Q: The target is a DUF4442 domain-containing protein from an Acidobacteriota bacterium, possibly just one domain of it: MYIGALVVGAEVAAGLMAWRRIDESGVPINLLFKDIRGDFLRRPDADVFFTCTEGKEIDRLVEKAAETGERQEMPLNIIVTVPSTAGDDPVARFTMTLTIKKK

The starting binder is an antibody Fv: VH: QVQLVESGPEMRKPGESLKISCKTSGYNFLDYWIAWVRQLPGKGLQWMGIIIPRNGRTRYHPSVQGHVTMSTDSSLTTAYLQWSSLKASDTGIYYCARIDNEGKRPFIMDSWGQGTLVTVSS VL: DIQLTQSPDSLAVSLGERATINCKSSQSLLLDDKDIKRLAWYQHKSGQPPKLLFFWADKRESGVSDRFSGSGSGTDFTLTIDNLQAEDVALYYCQHQSIREYNFGQGTKLEIK

Modelled complex:
Amino acid sequence: MYIGALVVGAEVAAGLMAWRRIDESGVPINLLFKDIRGDFLRRPDADVFFTCTEGKEIDRLVEKAAETGERQEMPLNIIVTVPSTAGDDPVARFTMTLTIKKK
Amino acid sequence: QVQLVESGPEMRKPGESLKISCKTSGYNFLDYWIAWVRQLPGKGLQWMGIIIPRNGRTRYHPSVQGHVTMSTDSSLTTAYLQWSSLKASDTGIYYCARIDNEGKRPFIMDSWGQGTLVTVSS
Amino acid sequence: DIQLTQSPDSLAVSLGERATINCKSSQSLLLDDKDIKRLAWYQHKSGQPPKLLFFWADKRESGVSDRFSGSGSGTDFTLTIDNLQAEDVALYYCQHQSIREYNFGQGTKLEIK
Repeated sequence: MYIGALVVGAEVAAGLMAWRRIDESGVPINLLFKDIRGDFLRRPDADVFFTCTEGKEIDRLVEKAAETGERQEMPLNIIVTVPSTAGDDPVARFTMTLTIKKK
Repeated sequence: QVQLVESGPEMRKPGESLKISCKTSGYNFLDYWIAWVRQLPGKGLQWMGIIIPRNGRTRYHPSVQGHVTMSTDSSLTTAYLQWSSLKASDTGIYYCARIDNEGKRPFIMDSWGQGTLVTVSS
Repeated sequence: DIQLTQSPDSLAVSLGERATINCKSSQSLLLDDKDIKRLAWYQHKSGQPPKLLFFWADKRESGVSDRFSGSGSGTDFTLTIDNLQAEDVALYYCQHQSIREYNFGQGTKLEIK
């Protein structure tokens, strides 16, 4: 699997999770990612899975953006695994800066 | 200019259904939320829930979850509160309120309907 | 779930005197990285809908008399009415002001002594 495919996968996973939390809040919020950093630890050899566990932290960030009207930012961490061959051991890690502001 | 006009007083018997309305005007209906707040006899104000007109999502206070249904009709700029089976303990005054979500005054009830008296008795 | 407890449940105050109503929350209402106190005050007169008096604890709503003042932070909040007038007879409520919860205190009945 090419590194570019992992980057796209991480971006989509983070974006869908953040967007879902924003949509569920009902508040009109602009969402951007400012940056992405990736560490590629080993070559994936089967189906890859992208995990982001920071849902509660995103909800808190959305609440702050909604209540203050000010831009809010946090890092999101995405772990890439190949459970069929490497279990829970990450094959890659991504950090992306989520930035949001109430419209 | 912002106005919330509720439907008139209702009298019902236990077990009957009821749907009351809150007609809004003077603002963009999809940009604000609607709350329902009740006052039961001898009690204070209690929020019952909110509805988000843009996506139809609702959040109910636990004391009324499963007992009432909130809905909206965006073409009529109207919010609704309904019971499929009223109880005598539902007797009270029911207010709709607009939830202000502007950055300077977020999540306050800045405009209220006049209240709907609901009387449920045998 | 944040609980709000008002004190007293009722009070009677002479015309021209000061009325003091307290509201205590079960958890801090201060937003972490801002000095935002997530509490509102409402006045509810018989036969009328509730009326917003203050938001963010101490920010007076337009059209509210300067005889009213809001104060407090964290878990302890106060509504003060100076130079009490007959038209101030009402129920007064504090409310948790947040995206998720809109709980009211149990209310305080203010009467003329």

Where do they meet?

A: The heavy chain covers target Asp23 to Val27, where a helix runs into a loop, and reaches Lys102 on a strand. The light chain and heavy CDR-H3 face an acidic helix bearing Glu63 and Glu67, with Glu70 just beyond. Numbering is sequential along each chain. All structures and effects on binding here come from a prediction model, not from laboratory measurement.

Q: What does the first trial, light I99L, do?

A: It is expected to help, and becomes the working design. In CDR-L3, Ile99 rests against target Glu63. Leucine keeps that contact, reaches Ala66 and makes a backbone hydrogen bond to Glu67. Branching farther from the backbone may fit the helix better.

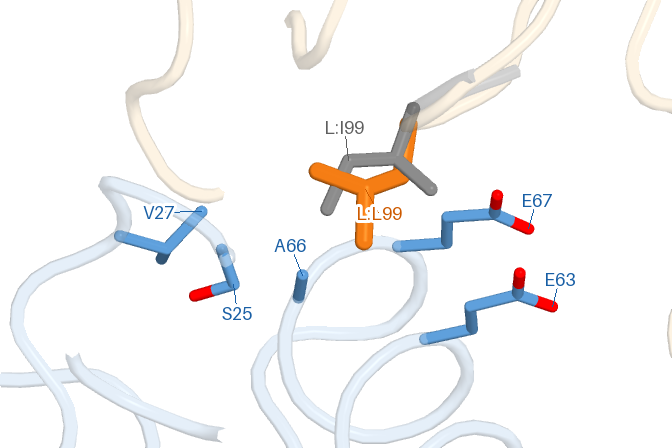
Light I99L near target Glu63, Ala66 and Glu67, with the old side chain gray, the new one orange and target residues blue. The close-ups each come from a single predicted structure, whose polar contacts are dashed; the text follows the consensus of the predictions, so the two can differ.

Q: What about heavy W33E with light R38H?

A: The pair is computed to be strongly unfavorable, with no reliable pose. Heavy Trp33 covers target Gly26 and Val27, and light Arg38 forms a salt bridge with Glu67. Losing either the aromatic surface or the positive charge could be responsible.

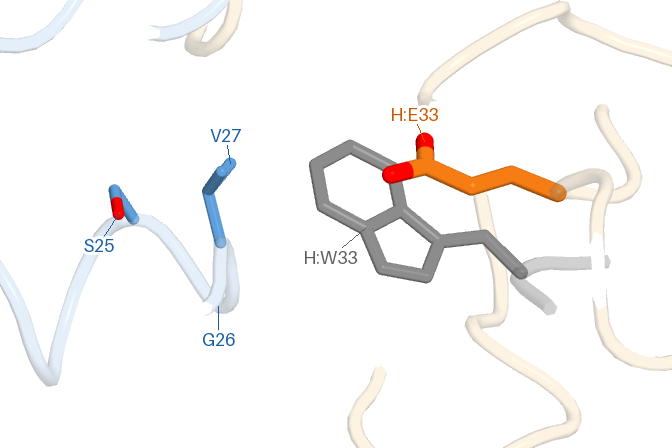
Heavy W33E beside target Ser25, Gly26 and Val27.

Q: And heavy I52F with heavy R59L?

A: These CDR-H2 mutations are expected to hurt. Phe52 lies against target Gly26, which isoleucine only grazes, but Leu59 loses arginine's hydrogen bond to the Ser25 backbone. Heavy Trp33 also leaves Gly26 and Val27, suggesting that the fit over this loop is disturbed.

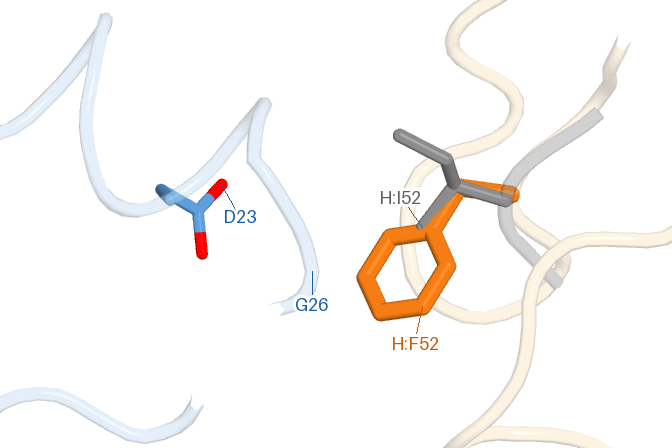
Heavy I52F near target Asp23 and Gly26, with the old binder overlaid on the new pose.

Q: How does the charge reversal light K34E fare?

A: It is computed to be about neutral, so the working design stands. This CDR-L1 residue gives up its salt bridge with target Glu70 and touches Thr68 instead. That bridge appears dispensable.

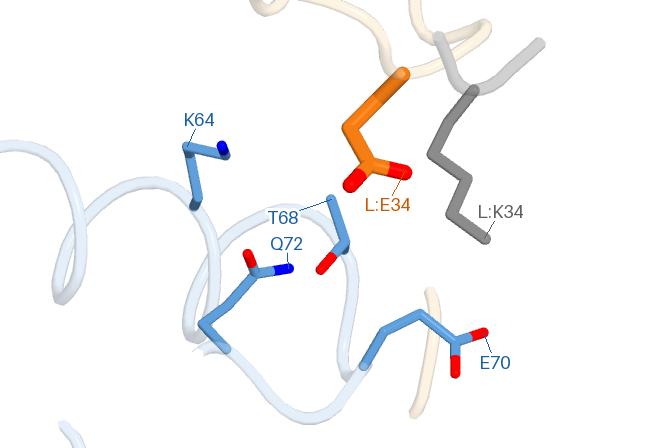
Light K34E near target Lys64, Thr68 and Glu70.

Q: What comes of heavy P106V with light R100Y?

A: Together they are computed to be favorable, and both are carried forward. Heavy Val106 sits against target Glu67, as proline does. Light Tyr100 trades arginine's salt bridge with Glu24 for packing on Asp59 and a hydrogen bond to its backbone. Tyrosine's ring and hydroxyl may suit that spot, though neither mutation is tried alone.

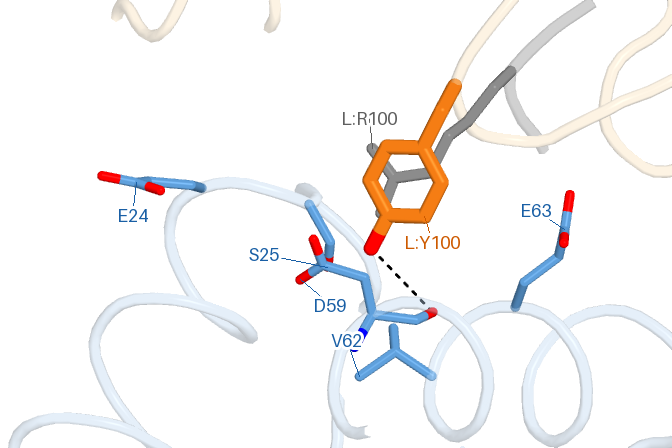
Light R100Y near target Glu24, Ser25 and Asp59.

Q: What does light R38L do?

A: It is expected to hurt badly, leaving no dependable pose. In the working design, Arg38 of CDR-L1 bridges both target Glu63 and Glu67. Leucine can pair with neither, which suggests that this charge anchors the antibody on the helix.

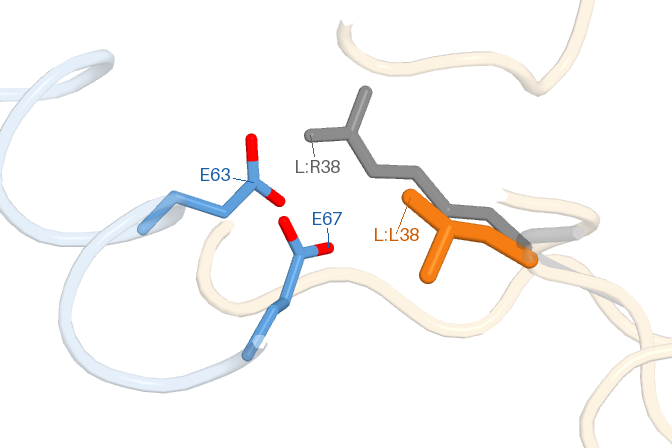
Light R38L by target Glu63 and Glu67, with the variant overlaid on the earlier pose.

Q: And heavy N101L with light K34D?

A: Little change is expected, and neither is kept. Heavy residue 101 goes from brushing target Gly26 to a backbone hydrogen bond with Lys102. Light Asp34 exchanges the Glu70 salt bridge for one with Lys64, but sits near the negative Glu67. Gains and losses may cancel.

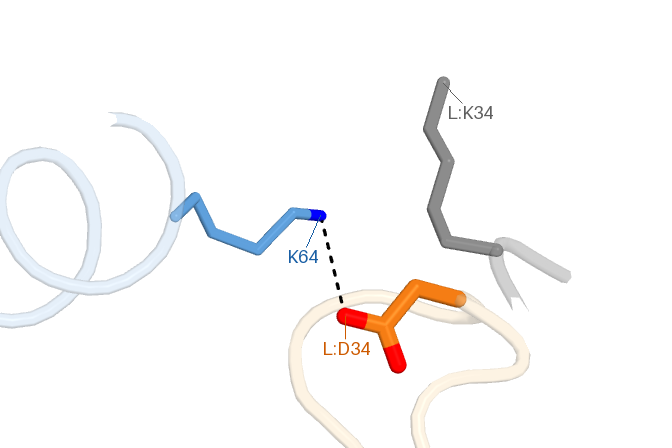
Light K34D near target Lys64, with the old binder overlaid on the new pose.

Q: What about heavy G103R with light W56H?

A: The combination is computed to be unfavorable. In CDR-H3, Gly103 only skims target Lys102, while arginine reaches Thr68. In CDR-L2, His56 hydrogen-bonds to Glu67 in place of tryptophan's packing. Light Arg38 loses its bridge to Glu67, which may outweigh the new contacts.

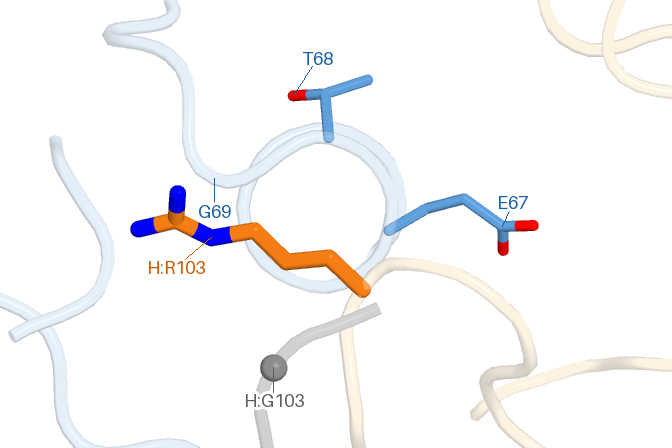
Heavy G103R near target Glu67, Thr68 and Gly69.

Q: And heavy G103R with heavy I108L?

A: That pairing is expected to hurt. Arg103 gains a backbone hydrogen bond to target Lys102, residue 108 has no consistent target contact either way, and light Leu99 slips off Val62. These small shifts offer no clear explanation.

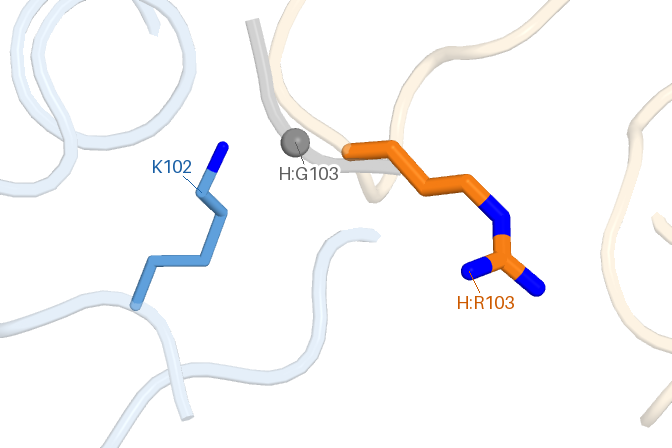
Heavy G103R beside target Lys102.

Q: How do heavy V106R and light K34H fare?

A: They are computed to be unfavorable. Arg106 loses valine's packing on target Glu67, while His34 touches Thr68 and swaps the Glu70 salt bridge for a hydrogen bond. Since light position 34 tolerates other changes, the lost packing is the likelier cause, but this is not isolated.

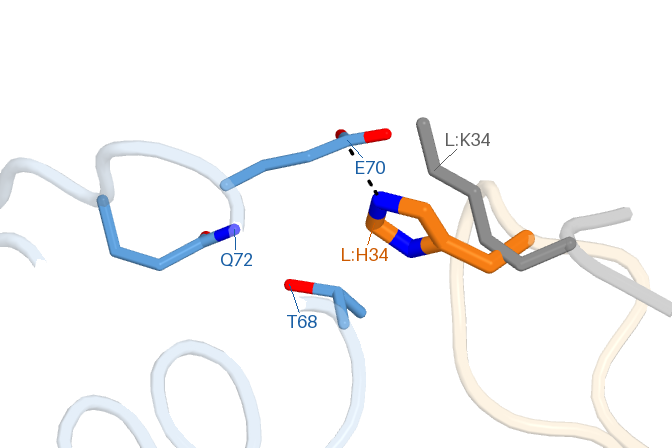
Light K34H near target Thr68, Glu70 and Gln72.

Q: What happens with heavy R59S and light R38Y?

A: They are expected to hurt severely, and no trustworthy pose emerges. Serine is probably too short for heavy Arg59's hydrogen bond to the target Glu24 backbone. Tyrosine lacks the charge for Glu63 and Glu67, echoing the leucine result at light position 38.

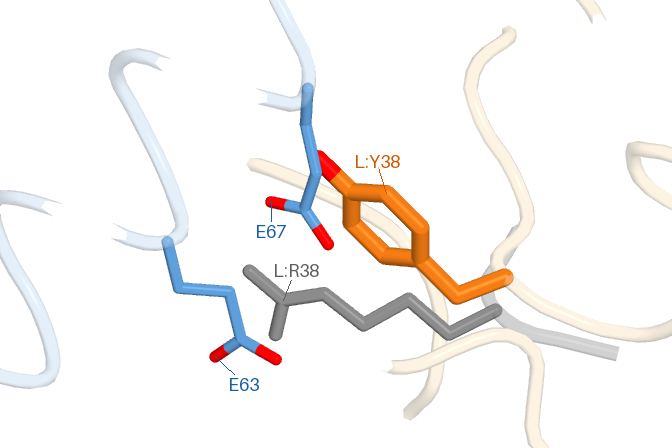
Light R38Y by target Glu63 and Glu67, with the variant overlaid on the earlier pose.

Q: And heavy G103N with light I36L?

A: The effect is computed to be unfavorable. Heavy residue 103 still just grazes target Lys102, and light residue 36 still lies against Glu67, so the contacts do not explain it.

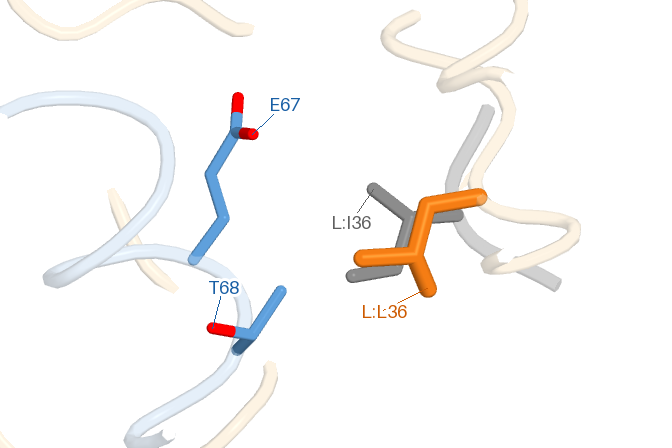
Light I36L near target Glu67 and Thr68.

Q: What about heavy G103D with light S98N?

A: This pair is computed to be highly unfavorable, with an uncertain pose. Light Ser98 in CDR-L3 hydrogen-bonds to target Glu63, and asparagine may be too bulky there. Heavy Asp103, replacing a glycine that hardly contacts Lys102, adds negative charge near an acidic site. Either could matter.

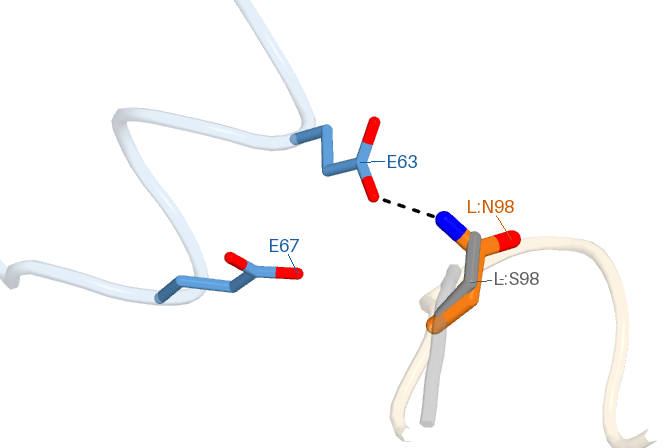
Light S98N near target Glu63 and Glu67.

Q: What does heavy D100S with heavy G103R do?

A: It is expected to help, and both mutations join the working design. The contacts do not show why: residue 100 stays off the target, and residue 103 only brushes target Lys102. A more positive CDR-H3 may suit the acidic surface, or the loop may settle differently. G103R is unfavorable with its other partners, so the credit stays with the pair.

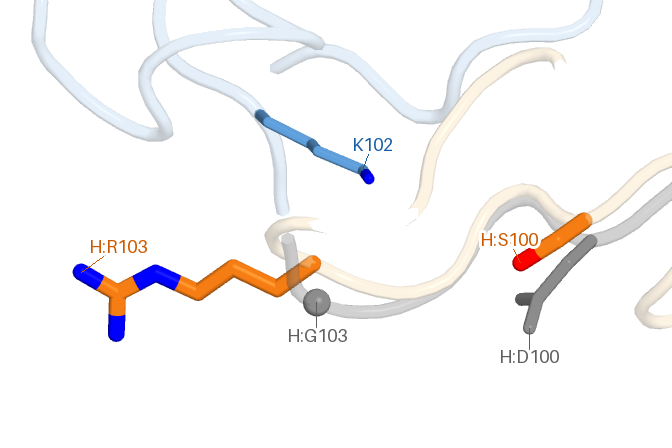
Heavy G103R and D100S, shown with target Lys102.

Q: And heavy N101L with light W56H?

A: They are expected to hurt. Heavy Leu101 keeps the backbone hydrogen bond to target Lys102, but light His56 loses tryptophan's slight touch on Glu67. Heavy Val106 also leaves Glu67 and light Ser98 releases Glu63, suggesting a looser hold on the helix.

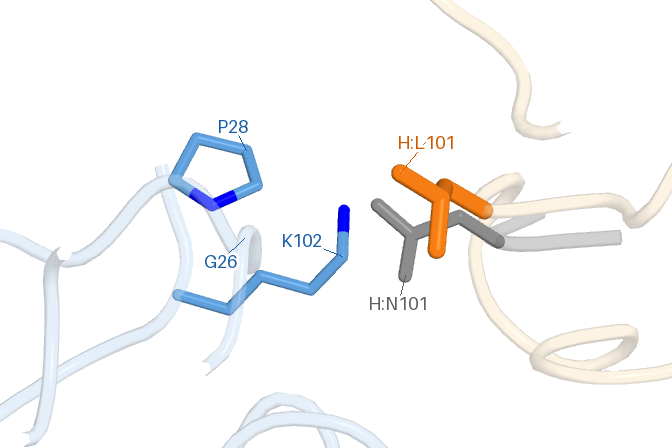
Heavy N101L near target Gly26, Pro28 and Lys102.

Q: How does light S98E fare?

A: It is computed to be very unfavorable. Serine's hydrogen bond to target Glu63 gives way to two negative charges side by side, and light Arg38 loses its bridge to Glu67. Repulsion is a likely cause, and size may contribute, given the trial with asparagine.

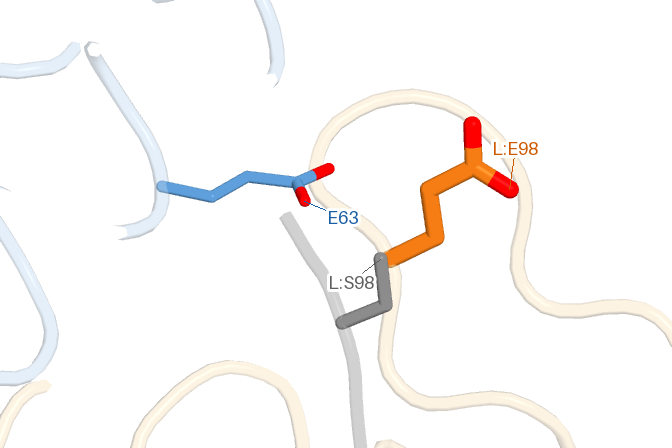
Light S98E beside target Glu63.

Q: What about heavy F107W?

A: It is expected to hurt greatly. Phe107 in CDR-H3 lies on target Ala66 and Glu67, whereas tryptophan shifts to Glu63 and Ala66. Heavy Trp33 loses Val27 and heavy Asn55 loses its bond to the Asp23 backbone, so the larger ring may pry the heavy chain off that patch.

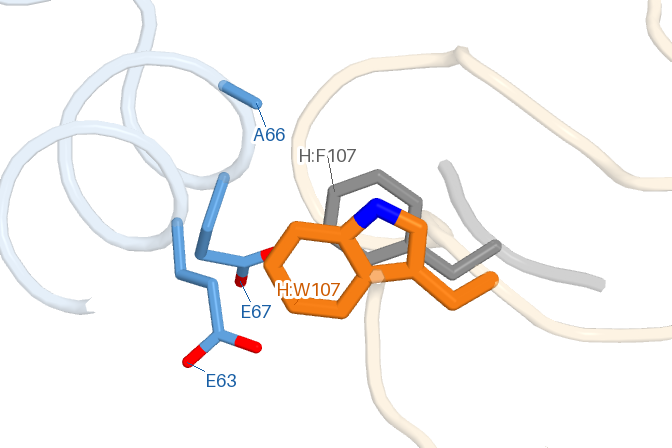
Heavy F107W near target Glu63, Ala66 and Glu67.

Q: And light L30Y with light W56H?

A: The result is computed to be strongly unfavorable. Light residue 30 has no lasting target contact before or after. His56 turns a faint touch on target Glu67 into a hydrogen bond, and heavy Arg103 gains a salt bridge with Glu70. However, heavy Phe107 loses Glu67 and heavy Asn55 loses Asp23. New polar contacts apparently fail to compensate.

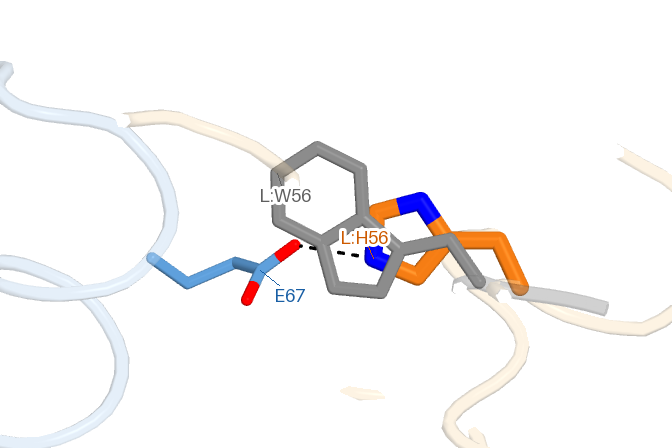
Light W56H beside target Glu67.

Q: Which design is best overall?

A: The one with light I99L and R100Y plus heavy D100S, G103R and P106V. It is predicted to bind far better than the start, with moderate confidence in its interface: VH: QVQLVESGPEMRKPGESLKISCKTSGYNFLDYWIAWVRQLPGKGLQWMGIIIPRNGRTRYHPSVQGHVTMSTDSSLTTAYLQWSSLKASDTGIYYCARISNERKRVFIMDSWGQGTLVTVSS VL: DIQLTQSPDSLAVSLGERATINCKSSQSLLLDDKDIKRLAWYQHKSGQPPKLLFFWADKRESGVSDRFSGSGSGTDFTLTIDNLQAEDVALYYCQHQSLYEYNFGQGTKLEIK

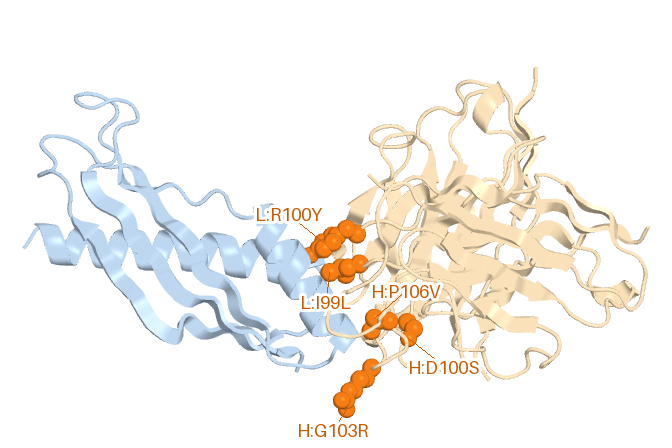
The final complex, with the target pale blue, the binder pale orange and side chains that differ from the start as orange spheres.

Q: What does this target want from a binder?

A: Against the acidic helix, the predictions favor arginine at light 38 for target Glu63 and Glu67, a small hydrogen-bonding serine at light 98, leucine at light 99 and phenylalanine at heavy 107. Heavy Val106 with light Tyr100 is favored as a pair, as is heavy Ser100 with Arg103. Over target Asp23 to Val27, the best design retains heavy Trp33 and Ile52 for packing, and Asn55, Arg57 and Arg59 for polar contacts. Light 34 is comparatively tolerant.

The predictions disfavor removing the charge at light 38, placing an acid at light 98 beside target Glu63, and enlarging heavy 107. Histidine at light 56 also looks best avoided, although it only appears alongside other mutations.